Nanobody mutants against the response regulatory domain of rice ORR29

A methionine on a loop, just after a pair of glutamates, is the most distinctive residue at this site. The rest of the site is helical, with aliphatic side chains set among charged and polar ones. The target is the response regulatory domain of the two-component response regulator ORR29 from Oryza sativa subsp. japonica, and the binder is a 126-residue nanobody. All structures and binding effects described here are predicted by computation and should not be taken as experimental results.

Target sequence: SAMVIDEDKCHADSTSYMLSAELNFSVTVFTSPIKALDFLQNHAEGVDLVLADVHMEEMNGFDFLKVARELHKSIQVIMMSTETTMYTMKRCVKLGAQFLVNKPLDAGTIKNLWQYVD

Starting nanobody: QVQLVESGGGLVQAGDSLRLSCAASGRASSILYMAWFRQAPGKEREFVAAIFKFGNKTYYADSVRGRFTISKDNAKNTVNLRMNSLKSEDTAIYYCAASDPYLEDGVLPEENYDYWGQGTQVTVSS

Numbering is sequential along each chain and follows no antibody scheme. In the starting model, the binder's CDR2 puts Phe52 and Phe54 against the target's helices, while Lys57 pairs with target Glu70. CDR1 reaches the target loop at Glu58 and Met59, and CDR3 meets target Lys66 and Glu70. Every mutation is in the binder, and each mutant is built on the best design so far, which at first is the starting nanobody.

Mutant 1. The mutations are Ser30 to His and Phe54 to Trp. Ser30, in CDR1, hydrogen-bonds to the backbone of target Glu58. Phe54, in CDR2, lies against target Leu37, Asp38, Gln41, Val67 and Leu71. In complex with the target, the pair is predicted to be an affinity-reducing change, and it is dropped. The model finds no reliable pose, so there are no new contacts to read. Both replacements are larger, and either the indole or the imidazole may be hard to fit where the original side chain already meets the target.

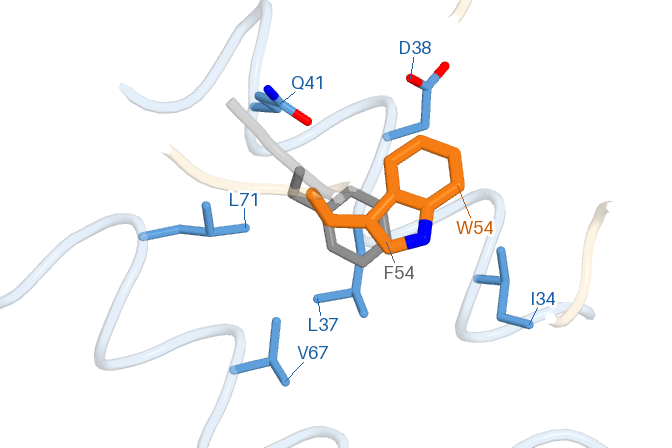
Phe54 to Trp near target Leu37, Asp38, Gln41, Val67 and Leu71, with the old side chain in gray, the new one in orange and target residues in blue. These views use one predicted model apiece and draw its polar contacts as dashes; the text goes by what most predictions agree on, which may be fewer bonds.

Mutant 2. Phe54 goes to Gln, and Asp100 to Tyr. Phe54 covers the patch around target Leu37 and Leu71, whereas Asp100, in CDR3, only grazes target Asp63. This binder is expected to underperform the best design so far and is set aside. Its placement on the target is uncertain. A polar amide plausibly makes a poor partner for leucines, though the bulky new tyrosine could also be responsible.

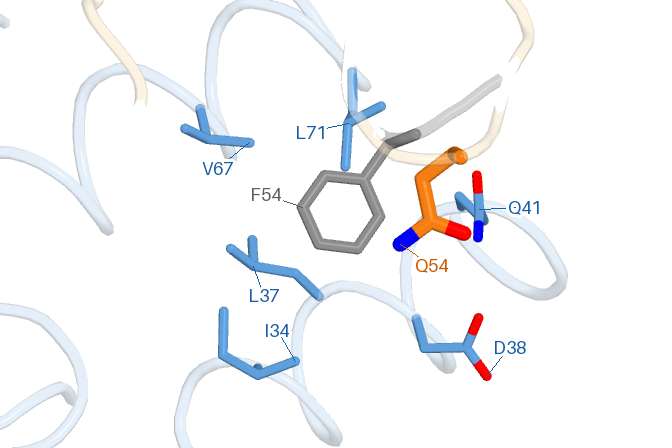
Phe54 to Gln, laid onto the earlier design's pose, with target Leu37, Gln41, Val67 and Leu71.

Mutant 3. Two CDR3 neighbors change, Pro101 to Lys and Tyr102 to Arg. The proline makes marginal contact with target Asp63, and the tyrosine rests on target Lys66 and hydrogen-bonds to Glu70. Against the best design so far, the mutant likely loses on predicted binding, and neither mutation is kept. No convincing complex emerges. Positive charges might seem to suit the nearby acids, but the arginine gives up an aromatic ring and may be repelled by target Lys66.

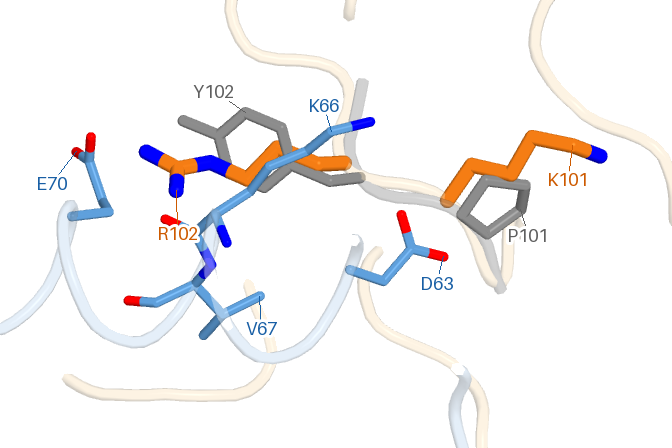
Tyr102 to Arg and Pro101 to Lys, laid onto the earlier design's pose, with target Asp63, Lys66, Val67 and Glu70.

Mutant 4. This one carries Leu32 to Thr and Phe52 to Tyr. Leu32, in CDR1, touches target Met59 and Val67, and Phe52, in CDR2, also leans on Val67. The modelled effect is a reduction in affinity, so the starting design stays. The pose is unresolved. Each mutation brings a hydroxyl toward a nonpolar surface, where it may shed water without finding a hydrogen-bond partner.

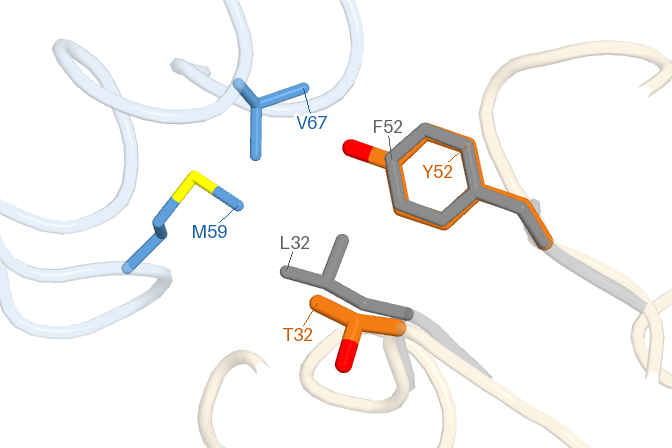
Phe52 to Tyr and Leu32 to Thr, laid onto the earlier design's pose, with target Met59 and Val67.

Mutant 5. Phe54 becomes Tyr, and Pro101 becomes Phe. The old phenylalanine spans target Leu37, Val67 and Leu71, and the proline sits at the fringe by target Asp63. The binder carrying both is predicted to bind less well than the best design so far and is discarded. It has no dependable pose. The patch may have little room for an added hydroxyl, or a large ring in place of proline may disturb CDR3.

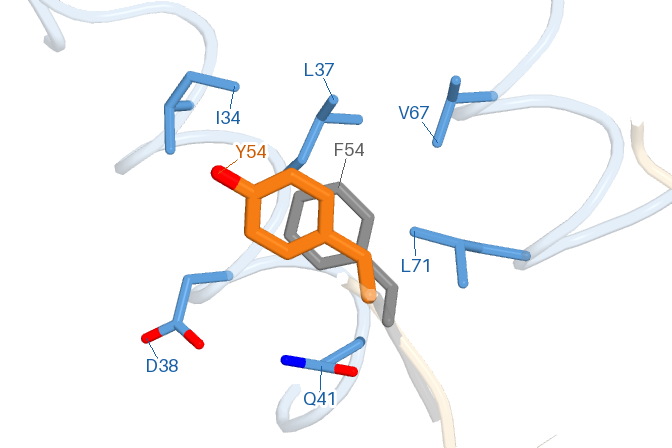
Phe54 to Tyr, laid onto the earlier design's pose, with target Leu37, Asp38, Gln41, Val67 and Leu71.

Mutant 6. The mutations are Leu32 to Val and Lys57 to Ala. Leu32 contacts target Met59 and Val67, and Lys57, in CDR2, forms the salt bridge with target Glu70. In the prediction this pair likely loses on binding, and it goes no further. The model cannot place it with confidence. Alanine cannot make the salt bridge and valine has a shorter reach than leucine, which together may leave too little to hold the starting arrangement.

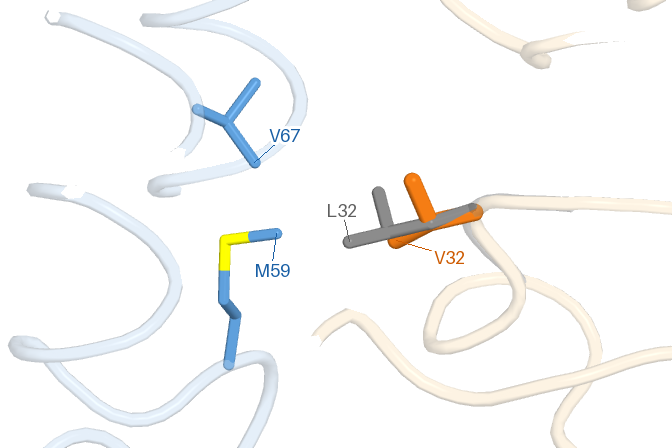
Leu32 to Val, laid onto the earlier design's pose, with target Met59 and Val67.

Mutant 7. Phe54 changes to Ile, and Pro101 to Val. Phe54 is the ring on the target's Leu37 and Leu71 patch, and Pro101 just brushes target Asp63. The combination is computed to lower affinity and is not retained. No trustworthy pose is available to explain why. Both positions remain hydrophobic, so altered shape or a looser CDR3 in this background is a more plausible cause than polarity.

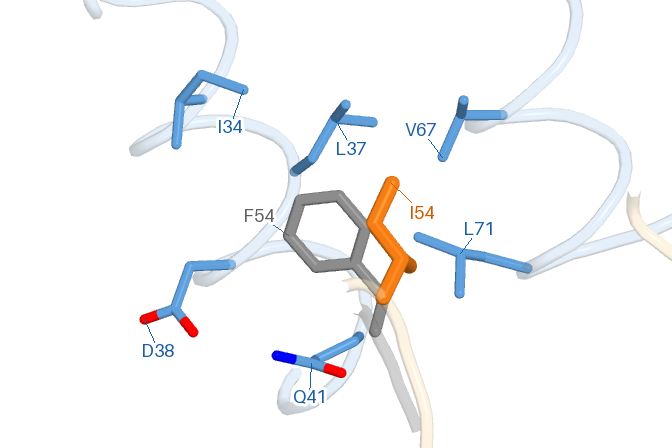
Phe54 to Ile, laid onto the earlier design's pose, with target Leu37, Asp38, Gln41, Val67 and Leu71.

Mutant 8. Both mutations fall in CDR2, Phe54 to Leu and Lys57 to Ser. The original residues supply packing around target Leu37 and Leu71 and the charge pair with target Glu70. This mutant is expected to trail the best design so far, which remains unchanged. Its binding mode is undetermined. As in mutant 6, removing Lys57 may cost the starting pose a useful salt bridge, but the leucine's share cannot be separated out.

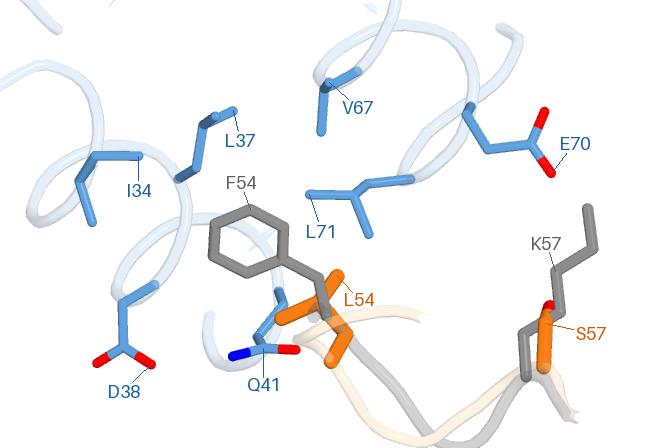
Phe54 to Leu and Lys57 to Ser, laid onto the earlier design's pose, with target Leu37, Val67, Glu70 and Leu71.

Mutant 9. Gly55 goes to His, and Glu104 to Leu. Gly55, in CDR2, hydrogen-bonds through its backbone to target Gln41. Glu104, in CDR3, lies along target Lys66 and forms a salt bridge with it. Against the best design so far, the predicted result is a likely loss, and both are dropped. There is no settled pose. Leucine removes a negative charge from beside the target lysine, and a polar ring may fit badly at position 55.

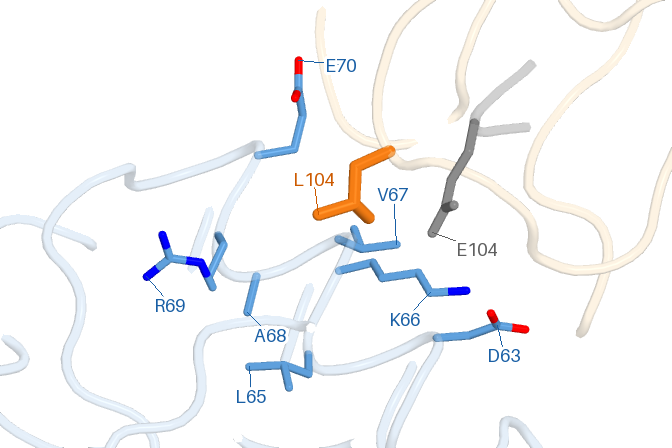
Glu104 to Leu, laid onto the earlier design's pose, with target Asp63, Lys66, Arg69 and Glu70.

Mutant 10. The changes are Ser29 to Leu and Phe52 to Glu. Ser29, in CDR1, has only a glancing contact with target Ile34, while Phe52 sits on target Val67. The pair is predicted to reduce affinity and is left behind. The model yields no credible complex. A carboxylate against valine, on a face that already carries several acids, is the likelier problem, although the leucine is not tested alone.

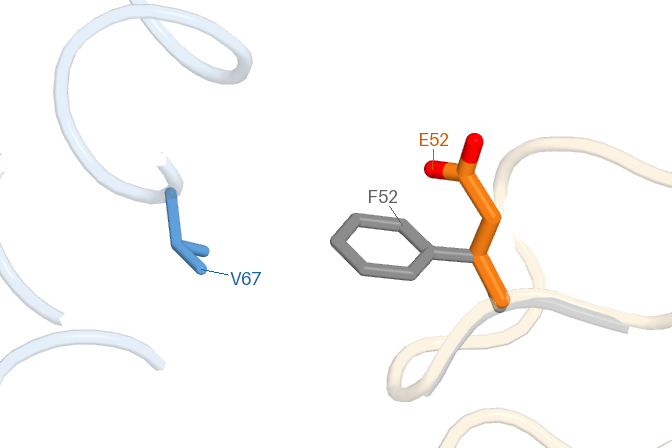
Phe52 to Glu, laid onto the earlier design's pose, with target Val67.

Mutant 11. Gly55 becomes Leu, and Glu104 becomes Asp. The glycine offers its backbone to target Gln41, and the glutamate pairs with target Lys66. This binder is predicted to outperform the best design so far, and both mutations are carried forward. Leu55 keeps the backbone hydrogen bond and adds packing on target Leu71. The shorter Asp104 has no persistent contact with the target. The added hydrophobic contact probably outweighs the lost salt bridge, though the two mutations are not separated.

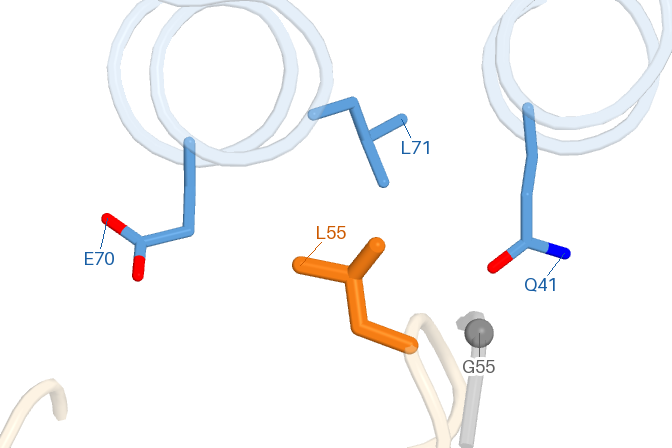
Gly55 to Leu, with target Gln41, Glu70 and Leu71.

Mutant 12. The mutations are Lys53 to Arg and Asp100 to Ser. Lys53, in CDR2, scarcely reaches target Ile34, and Asp100 now has no regular partner on the target. The computed effect is affinity-enhancing, making this the best design so far. Arg53 forms a salt bridge with target Asp38, plausibly because its broad guanidinium reaches a carboxylate that lysine misses. Ser100 stays out of steady contact, but removing a negative charge near an acidic surface may also contribute.

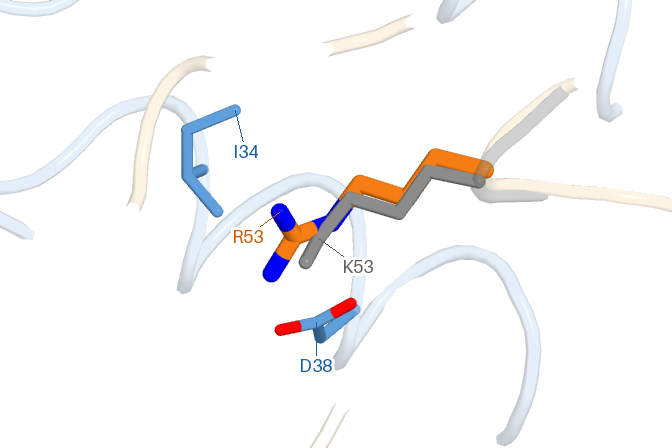
Lys53 to Arg, with target Ile34 and Asp38.

Mutant 13. Phe54 changes to Ile, and Pro101 to Arg. Phe54 still contacts target Leu37, Asp38, Gln41, Val67 and Leu71, and Pro101 still skims target Asp63. The mutant is expected to underperform mutant 12 and is not kept. Ile54 holds on to Leu37 and Leu71 and makes a backbone hydrogen bond to Gln41, but no longer packs against Asp38 or Val67. Arg101 finds no lasting partner. Elsewhere, binder Leu55 loses its hydrogen bond to target Gln41, Leu32 trades target Met59 for Ile34, and Asp104 gains a salt bridge with target Lys66. Thinner coverage of the hydrophobic patch may outweigh the gains.

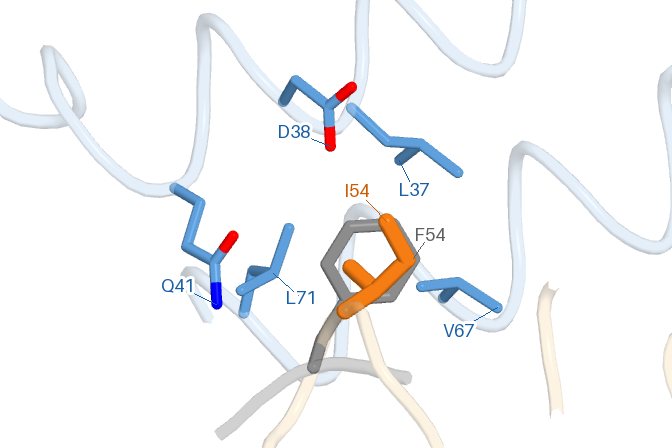
Phe54 to Ile, with target Leu37, Asp38, Gln41, Val67 and Leu71.

Mutant 14. Built on mutant 12, this combines Leu32 to Ala, Phe54 to Ile, Asn56 to Gly and Pro101 to Arg. Beforehand, Leu32 rests on target Met59, Phe54 covers the Leu37 and Leu71 patch, Asn56 in CDR2 makes no steady contact, and Pro101 grazes target Asp63. Against the best design so far, it likely wins on predicted binding, and all four are carried forward. The binder shifts on the target. Ala32 packs on target Ile34, and Ile54 contacts target Leu37, Asp38 and Leu71, with a backbone hydrogen bond to Gln41. Gly56 stays clear, and Arg101 only brushes target Glu58. Binder Leu55 gains target Val67 but loses its bond to Gln41, and Ser30 settles on target Lys35. Binder Lys57 loses its salt bridge to target Glu70, Tyr102 leaves target Lys66, and Arg27 comes near the like charge of target Lys35. Only Ala32 and Gly56 distinguish this from mutant 13, so one or both account for the reversal. A smaller side chain and a more flexible CDR2 may allow a closer fit.

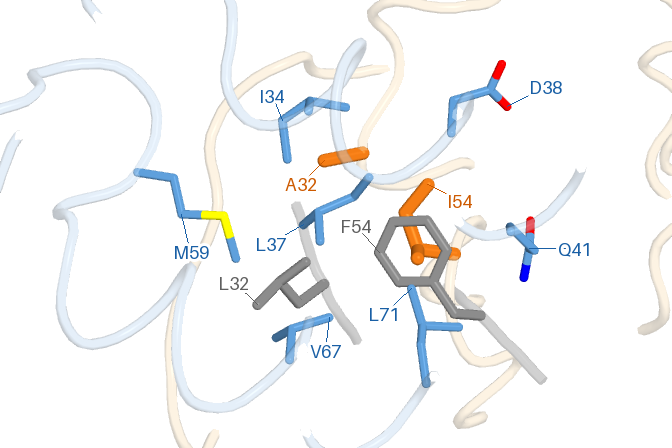
Phe54 to Ile and Leu32 to Ala, with target Ile34, Leu37, Asp38, Gln41, Met59, Val67 and Leu71.

Mutant 15. Both mutations are in CDR1, Ala28 to Thr and Ser30 to Gly. Ala28 has no consistent target contact, and Ser30 lies against target Lys35. The pair is predicted to enhance affinity and is kept. Thr28 remains out of steady contact, and Gly30 only lightly touches target Ile34, Lys35 and Glu58. These contacts do not explain the gain, which may come from a change in loop shape.

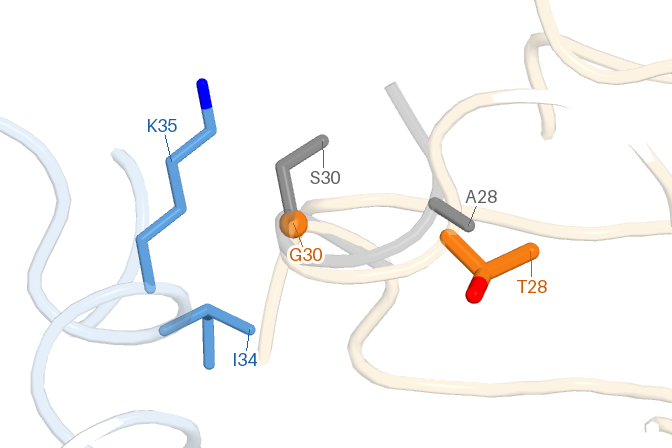
Ser30 to Gly and Ala28 to Thr, with target Ile34 and Lys35.

Mutant 15 is the best design overall. It is predicted to bind far better than the starting nanobody, and its modelled interface is confident. It accumulates the mutations of mutants 11, 12, 14 and 15.

Final nanobody: QVQLVESGGGLVQAGDSLRLSCAASGRTSGIAYMAWFRQAPGKEREFVAAIFRILGKTYYADSVRGRFTISKDNAKNTVNLRMNSLKSEDTAIYYCAASSRYLDDGVLPEENYDYWGQGTQVTVSS

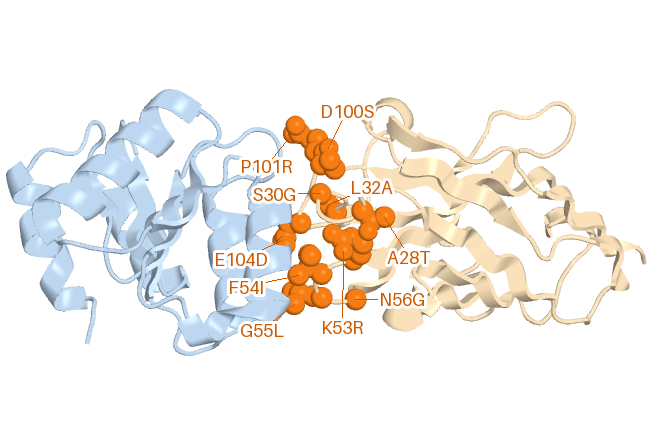
The whole final complex, with the target in pale blue, the binder in pale orange and the side chains that differ from the start as orange spheres.

For this target, the predictions favor a hydrophobic CDR2 over the helical patch. Binder Phe52 sits on target Val67, Ile54 on Leu37, Asp38 and Leu71, and Leu55 on Val67, Glu70 and Leu71. The backbone of Ile54 bonds to target Gln41, and binder Arg53 supplies a positive charge for target Asp38. In CDR1, small residues are favored in the final pose, with Ala32 on target Ile34 and glycine at position 30. Isoleucine at 54 is favored only in the company of Ala32 and Gly56.

In CDR3, the models favor keeping Tyr102, which ends up on target Met59 and Asp63 with a backbone-to-backbone hydrogen bond to Glu58. An acid at binder position 104 pairs with target Lys66, although Asp104 also lies close to the like charge of target Asp63. The predictions argue against polar or charged replacements at 52, polar or larger side chains at 54, arginine at 102, and giving up the acid at 104. Each of these is seen only alongside another mutation, so they are cautions and not isolated effects.